A nanobody against an NBS-LRR disease resistance protein

The starting design is a nanobody that lies across the strands of an NBS-LRR type disease resistance protein from Trifolieae, possibly a single domain of it. All structures and outcomes here are computed predictions, with no experimental check.

Target: MGGLPSNLRNLKIYNCPKLIGSREEWGLFQLSSLLEFSVSDEFENVESFPEENLLPPSLTDLNLRNCSKLRIMNKKGFLHLKSLKSLYIWNCPSLESLPEKEDLPNSLYTLRIEECGIIKEKYEKEGGERWHTICHIPMVTIDLIEQE

Starting nanobody: QVQLVESGGGLVQAGGSLRLSCAASRYISGPLGMAWFRRAPGKEREFVAAIFTFDGSTYYADSVKGRFTISRDHAKNTVSLQMNSLRPEDTAVYYCAIELFISFDVDEDFVDYWGQGTRVTVSA

Computed backbone of the complex, before any changes:
Amino acid sequence: MGGLPSNLRNLKIYNCPKLIGSREEWGLFQLSSLLEFSVSDEFENVESFPEENLLPPSLTDLNLRNCSKLRIMNKKGFLHLKSLKSLYIWNCPSLESLPEKEDLPNSLYTLRIEECGIIKEKYEKEGGERWHTICHIPMVTIDLIEQE
Amino acid sequence: QVQLVESGGGLVQAGGSLRLSCAASRYISGPLGMAWFRRAPGKEREFVAAIFTFDGSTYYADSVKGRFTISRDHAKNTVSLQMNSLRPEDTAVYYCAIELFISFDVDEDFVDYWGQGTRVTVSA
């Protein structure tokens, strides 16, 4: 277990199998300067993310890539993210839903969803039954097409 | 399902110039980062330059700063790399890259789309 610098502003975790145990042991919540968090190929057994009190309140940008088993975005993990401006989700084909409109941070300005087939069908402006939950977000892009 | 196609590579003498271009197979809306990387013979791929569409800001590796200029054609969603004062050590395969997540630094492990590469050879 390595200690993370307390002044860390950007953290990218890529293909680190030793971290698949306890995400609380990552110590992310204590990184009061952390603005950007990106994870790729790490969640092979994870069906729900983020845990309550995992992500620090300072976070402005969240990037989730190749989380093949992720099915649920845990609303309790988003409630304290008052600074979150950008959410990017790439190639999470099992993801079934986003939090409800009232559970998404009011600060969210950009939502980009790529290669997430279930989410696309539910949330795209043309015909998506769940468009109403994200239409307040100024910049929504799904599979490279801005939804306005 | 974006394909990136680089062009403009070739053979040039030291001190010369080349302009590389990269075209995407479809338009990509929204904020993104566009970048060039290169791989010299026997070396690992390294960052060269990036431009962010949100504010037009640019970022260069120290080895090319002042000699290379990255630019973007917004209407065609293409990116170009003007390479001046070329040196033999600039010899490499140059790769176009697109990052859909806006970050302060372009990390090759988080690039969303790669081109196939175009070869640049700088002779002494």
């Amino acid at each position: 277990m390595g200690g993370l610098p307390s002044n860390l502003r950007n953290l990218k975790i890529y293909n680190c199998p030793k971290l698949i145990g306890s995400r609380e042991e990552w110590g992310l919540f204590q990184l009061s300067s952390l603005l950007e968090f990106s994870v790729s190929d790490e969640f092979e057994n994870v069906e729900s993310f983020p845990e309550e009190n995992l992500l620090p309140p300072s976070l402005t940008d969240l990037n989730l890539r190749n989380c093949s088993k992720l099915r649920i975005m845990n609303k309790k993990g988003f409630l304290h993210l008052k600074s979150l401006k950008s959410l990017y989700i790439w190639n999470c084909p099992s993801l079934e839903s986003l939090p409800e409109k009232e559970d998404l941070p009011n600060s969210l300005y950009t939502l980009r969803i790529e290669e997430c087939g279930i989410i696309k069908e539910k949330y795209e402006k043309e015909g998506g039954e769940r468009w109403h939950t994200i239409c307040h977000i100024p910049m929504v892009t799904i599979d490279l097409i801005e939804q306005e | 399902q974006v394909q990136l196609v680089e062009s403009g590579g070739g053979l040039v003498q030291a001190g010369g110039s080349l302009r590389l271009s990269c075209a995407a197979s479809r338009y990509i809306s929204g904020p993104l980062g566009m970048a060039w990387f290169r791989r010299a013979p026997g070396k690992e791929r390294e960052f060269v330059a990036a431009i962010f569409t949100f504010d037009g800001s640019t970022y260069y590796a120290d080895s090319v700063k002042g000699r290379f200029t990255i630019s973007r054609d917004h209407a065609k969603n293409t990116v170009s790399l003007q390479m001046n004062s070329l040196r033999p050590e600039d010899t490499a395969v140059y790769y176009c890259a697109i990052e859909l997540f806006i970050s302060f630094d372009v990390d090759e492990d988080f690039v969303d789309y790669w081109g196939q590469g175009t070869r640049v050879t700088v002779s002494a």

Numbering runs sequentially along each chain, without an antibody scheme. The binder's CDR3 loop covers the strands, from the target's Asn10 and Lys12 across to its Arg112 and Glu114. CDR1 also meets Arg112, along with the target loop carrying Leu144 and Glu146. Each design is made from, and compared with, the best so far, called the baseline.

The first swap is Phe110→Tyr in CDR3, where the phenylalanine rests against the target's Lys12, Tyr14, Ser38, Ser40 and Arg65. It is predicted to impair binding, and no reliable pose emerges. The site may lack room for the added hydroxyl.

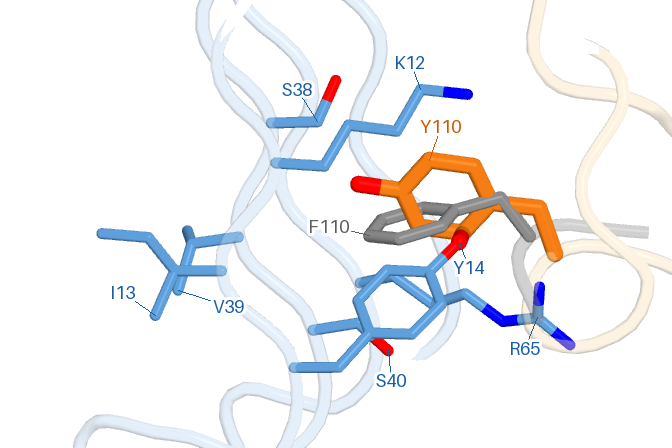
Phe110→Tyr near the target's Lys12, Tyr14 and Arg65, with the old side chain gray, the new one orange and target residues blue. These views use one predicted model apiece and draw its polar contacts as dashes; the description keeps to bonds found in a majority of the models.

In Phe52→Arg/Phe104→Ser, the first ring, in CDR2, has no lasting target contact, while the second, in CDR3, leans on the target's Glu36. The calculation favors the pair, which becomes the baseline. Ser104 hydrogen bonds to the target's Asn10 and Glu36, while Arg52 finds no steady partner. Serine plausibly suits this polar patch better than a greasy ring, though neither swap is tested alone.

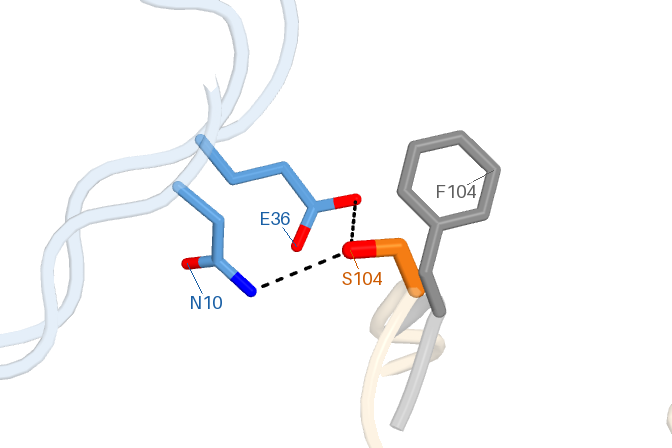
Phe104→Ser beside the target's Asn10 and Glu36.

Leu32→Glu replaces a CDR1 residue that only grazes the target's Arg112. It is strongly disfavored, leaving the binder's placement uncertain. So faint a contact cannot explain this; perhaps the leucine supports the binder's own loops.

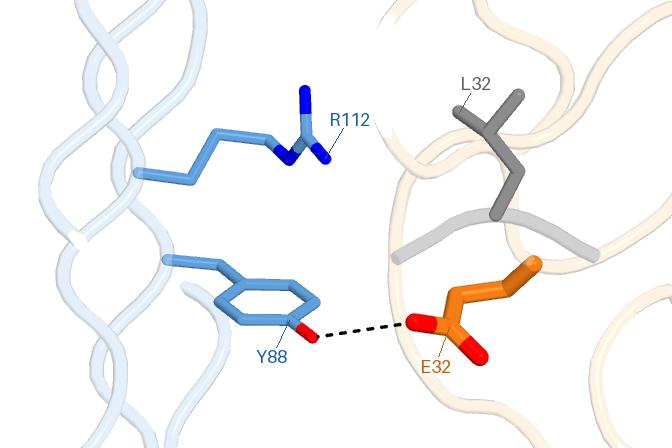
Leu32→Glu with the target's Tyr88 and Arg112.

At the end of CDR3, Tyr113→Ile changes a residue that brushes the target's Leu144. Predicted binding suffers. Ile113 and the binder's Leu100 now lie against the target's Ile145, but Leu100 leaves Leu144 and the CDR1 contacts shift. The rearrangement may cost more than it gains.

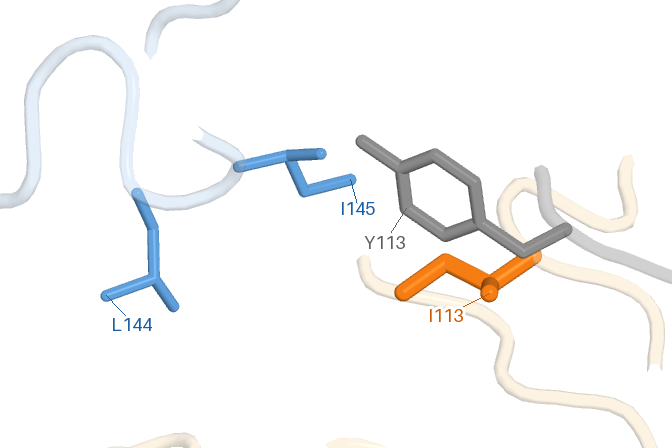
Tyr113→Ile beside the target's Leu144 and Ile145.

Leu100→Val/Phe110→Arg alters the ring by the target's Tyr14, plus a CDR3 leucine nestled against the target's Tyr88, Arg112, Glu114 and Leu144. The calculation heavily disfavors it and gives no dependable pose. Valine may be too short, and arginine may be repelled by the target's Lys12 and Arg65, but the effects cannot be separated.

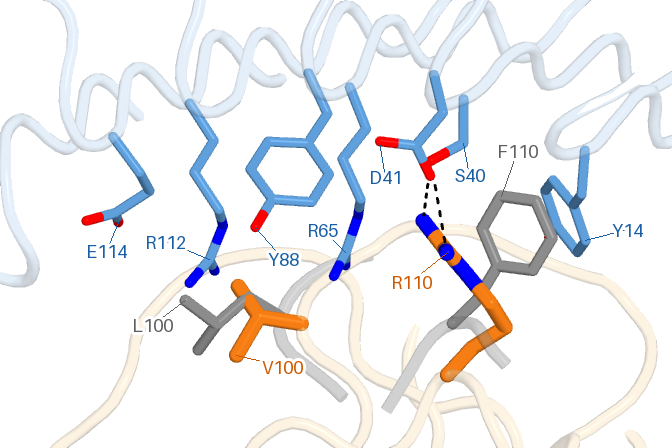
Leu100→Val/Phe110→Arg among the target's Tyr14, Arg65, Tyr88 and Arg112.

Next comes Ile28→Thr/Tyr113→Arg. Both original residues skim the target's Leu144, and Ile28, in CDR1, also skims Arg112. The design is predicted to impair binding greatly, with no trustworthy pose. These light contacts explain little, though two more polar side chains may fit poorly beside a leucine.

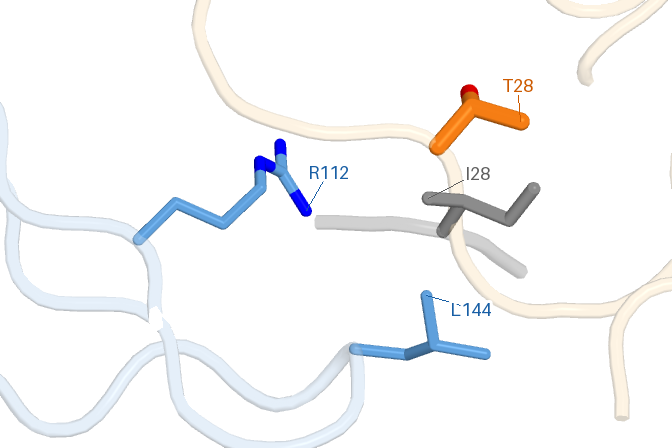
Ile28→Thr, overlaid on the baseline pose, near the target's Arg112 and Leu144.

Ile102→Leu/Asp105→Arg lies within CDR3. Ile102 just reaches the target's Asp61, while Asp105 hydrogen bonds to Asn10 and has a backbone hydrogen bond with Lys12. This pair is disfavored. Leu102 remains marginal, and Arg105 keeps the backbone bond but loses Asn10. That loss, or positive charge near the target's lysine, could be responsible.

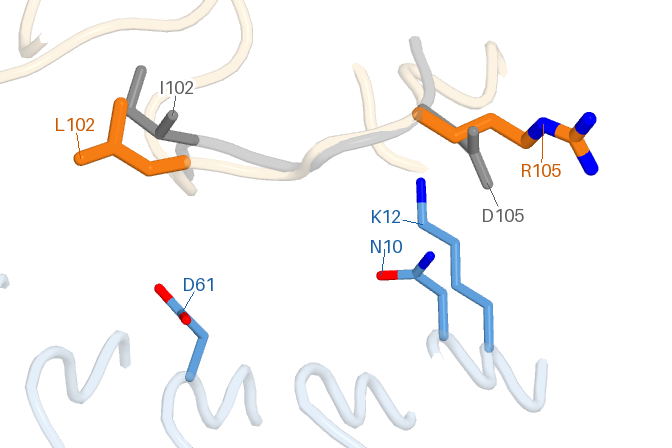
Ile102→Leu/Asp105→Arg with the target's Asn10, Lys12 and Asp61.

Leu100→Glu/Phe110→Tyr changes the leucine by the target's Glu114 and the ring by its Tyr14. Modelled binding falls sharply, and the complex is unresolved. The tyrosine was already disfavored in the starting design, and a glutamate facing Glu114 probably adds repulsion.

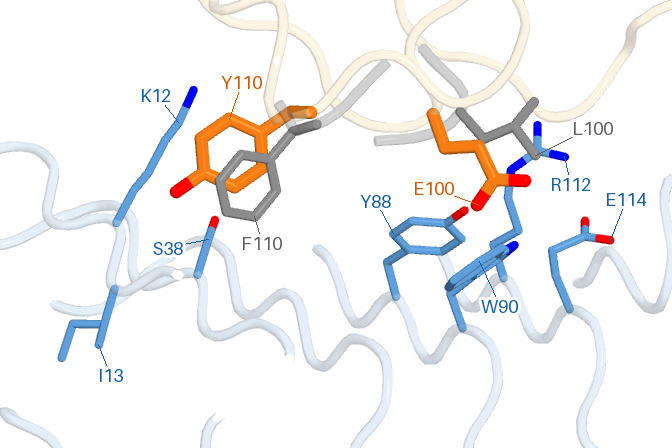
Leu100→Glu/Phe110→Tyr, overlaid on the baseline pose, with the target's Lys12, Tyr88, Arg112 and Glu114.

Gly30→Gln adds a side chain where CDR1 lightly meets the target's Arg112 and Met139. The calculation strongly disfavors it and cannot place the binder with confidence. The loop may need glycine's small size or its unusual backbone angles.

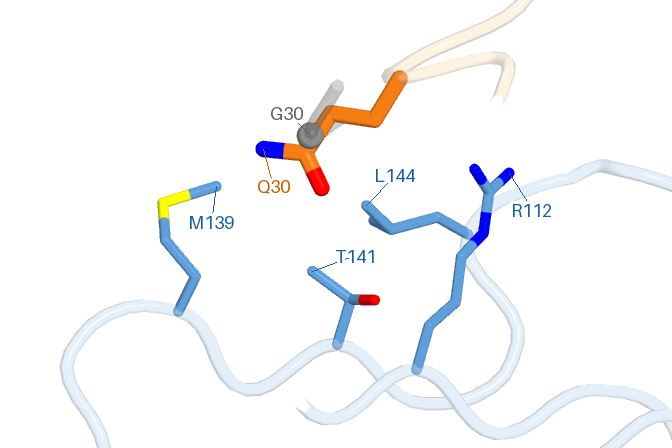
Gly30→Gln near the target's Arg112, Met139, Thr141 and Leu144.

Gly30→Asp/Asp109→Tyr varies the same glycine along with a CDR3 aspartate that rests on the target's Tyr14. A large loss of binding is predicted, without a clear pose. Losing glycine could be enough, so the tyrosine's effect is unknown.

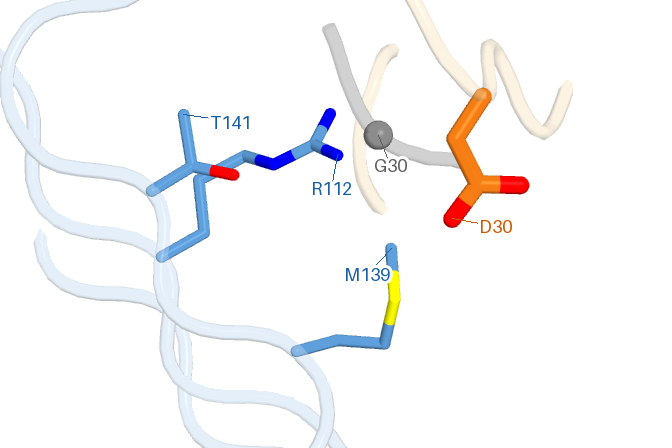
Gly30→Asp near the target's Arg112, Met139 and Thr141.

In Ile28→Leu/Phe54→Asn, the isoleucine grazes the target's Arg112 and Leu144, and the CDR2 phenylalanine has no consistent partner. Predicted binding is essentially unchanged, so the baseline stays. Leu28 settles against Leu144, Asn54 makes no steady contact, and the binder's Ser29 slips off the target's Glu146. Both swapped positions seem to allow some variation.

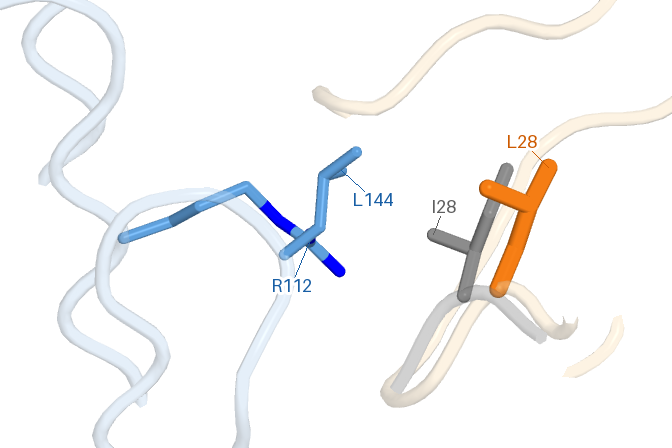
Ile28→Leu beside the target's Arg112 and Leu144.

Ser29→Gly acts on a CDR1 residue that touches the target's Glu146 and makes backbone hydrogen bonds with Arg112 and Leu144. It is predicted to improve binding greatly, and joins Arg52 and Ser104 in the baseline. Both backbone bonds remain, while Glu146 gains hydrogen bonds with the binder's Tyr27 and Gly30 and lies against Tyr27. Glycine likely lets CDR1 fit the target loop more closely.

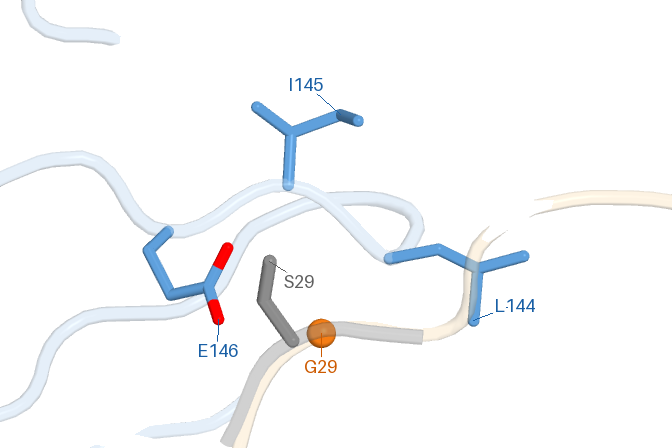
Ser29→Gly alongside the target's Leu144, Ile145 and Glu146.

Gly29→Phe/Asp107→Phe replaces that backbone-bonded glycine and a CDR3 aspartate that forms a salt bridge with the target's Lys12. The design is heavily disfavored, and no convincing complex forms. Crowding at CDR1, loss of the charge pair, or both may be the cause.

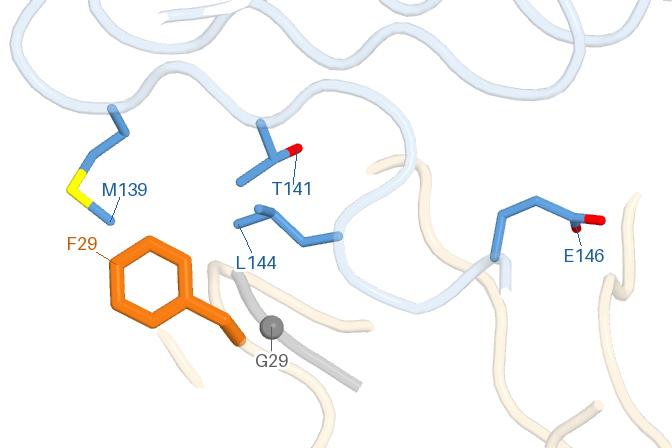
Gly29→Phe with the target's Met139, Thr141, Leu144 and Glu146.

Asp105→Glu lengthens an acid that now hydrogen bonds to the target's Asn10 and forms a salt bridge with Lys12. The calculation is indifferent, and aspartate stays. Glu105 shows only a backbone hydrogen bond with Lys12, suggesting that the exact side-chain contacts are dispensable, at least while the charge is kept.

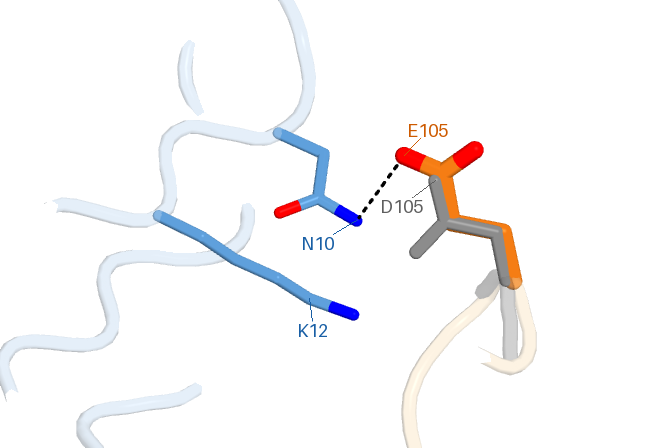
Asp105→Glu beside the target's Asn10 and Lys12.

In CDR1, Arg26→Tyr exchanges a residue lying against the target's Leu144. It is predicted to impair binding severely, leaving the pose in doubt. That contact alone does not explain the drop, though a stiff ring may fit where a flexible arginine sat only by disturbing the loop.

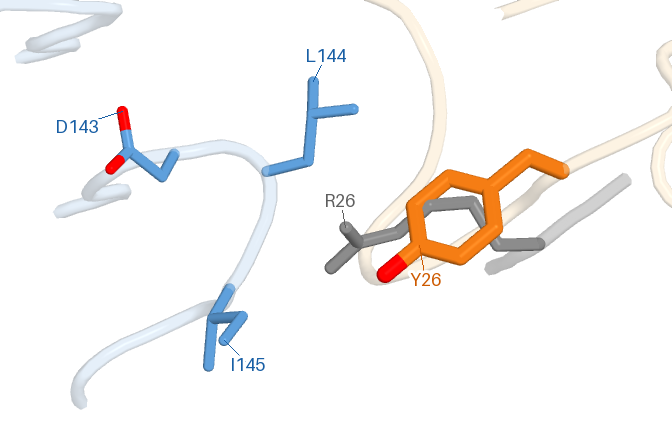
Arg26→Tyr near the target's Asp143, Leu144 and Ile145.

Gly30→Leu/Leu100→Pro involves two residues with backbone hydrogen bonds, the glycine to the target's Glu146 and the well-packed leucine to its Arg112. The calculation strongly disfavors the pair and finds no secure placement. Added bulk may distort CDR1, and proline may constrain the CDR3 backbone.

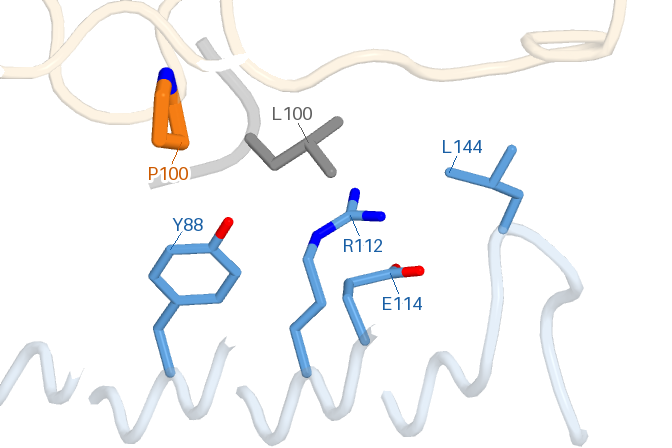
Leu100→Pro, overlaid on the baseline pose, with the target's Tyr88, Arg112, Glu114 and Leu144.

Leu100→Glu/Asp105→Gln changes the leucine by the target's Tyr88 and Glu114 and the aspartate paired with its Lys12. Binding is expected to be far weaker, and the pose is unreliable. An acid in the leucine's place is again a plausible cause, possibly compounded by the lost charge at binder position 105.

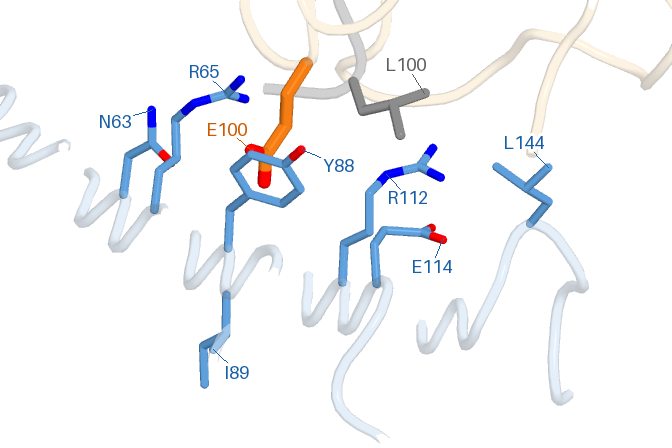
Leu100→Glu, overlaid on the baseline pose, among the target's Tyr88, Arg112, Glu114 and Leu144.

The best design carries Ser29→Gly/Phe52→Arg/Phe104→Ser. It is predicted to bind far better than the start, with moderate confidence in its modelled interface.

Final nanobody: QVQLVESGGGLVQAGGSLRLSCAASRYIGGPLGMAWFRRAPGKEREFVAAIRTFDGSTYYADSVKGRFTISRDHAKNTVSLQMNSLRPEDTAVYYCAIELFISSDVDEDFVDYWGQGTRVTVSA

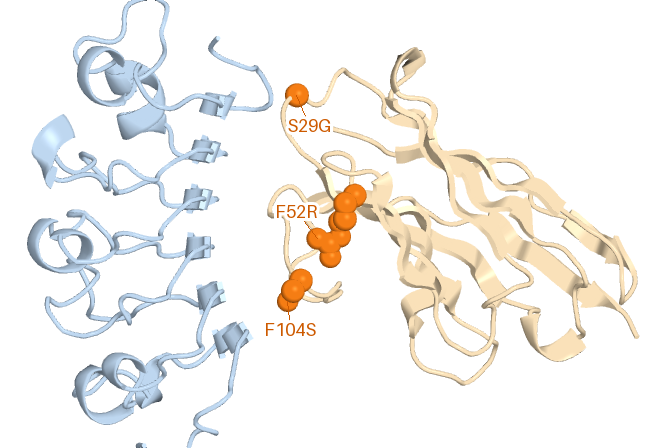
The final complex, with the target pale blue, the binder pale orange and side chains that differ from the start as orange spheres.

For this target, the predictions favor a CDR1 with glycines at 29 and 30, bonding through its backbone to the target's Arg112, Leu144 and Glu146, with the binder's Arg26 and Leu32 retained. In CDR3 they favor hydrophobic Leu100 and Phe110 against the strands. The target's Asn10, Lys12 and Glu36 appear to suit polar partners: serine at binder position 104, favored together with Arg52, and acids at 105 and 107, with either aspartate or glutamate serving at 105. The binder's Tyr27, Pro31, Phe101, Ser103 and Asp112 also make contacts, but are never varied.

The calculation disfavors glutamine at binder position 30, tyrosine at 26 or 110, glutamate at 32 and isoleucine at 113. Paired swaps also suggest avoiding bulk at 29, a shorter, charged or rigid residue at 100, and the loss of negative charge beside the target's Lys12.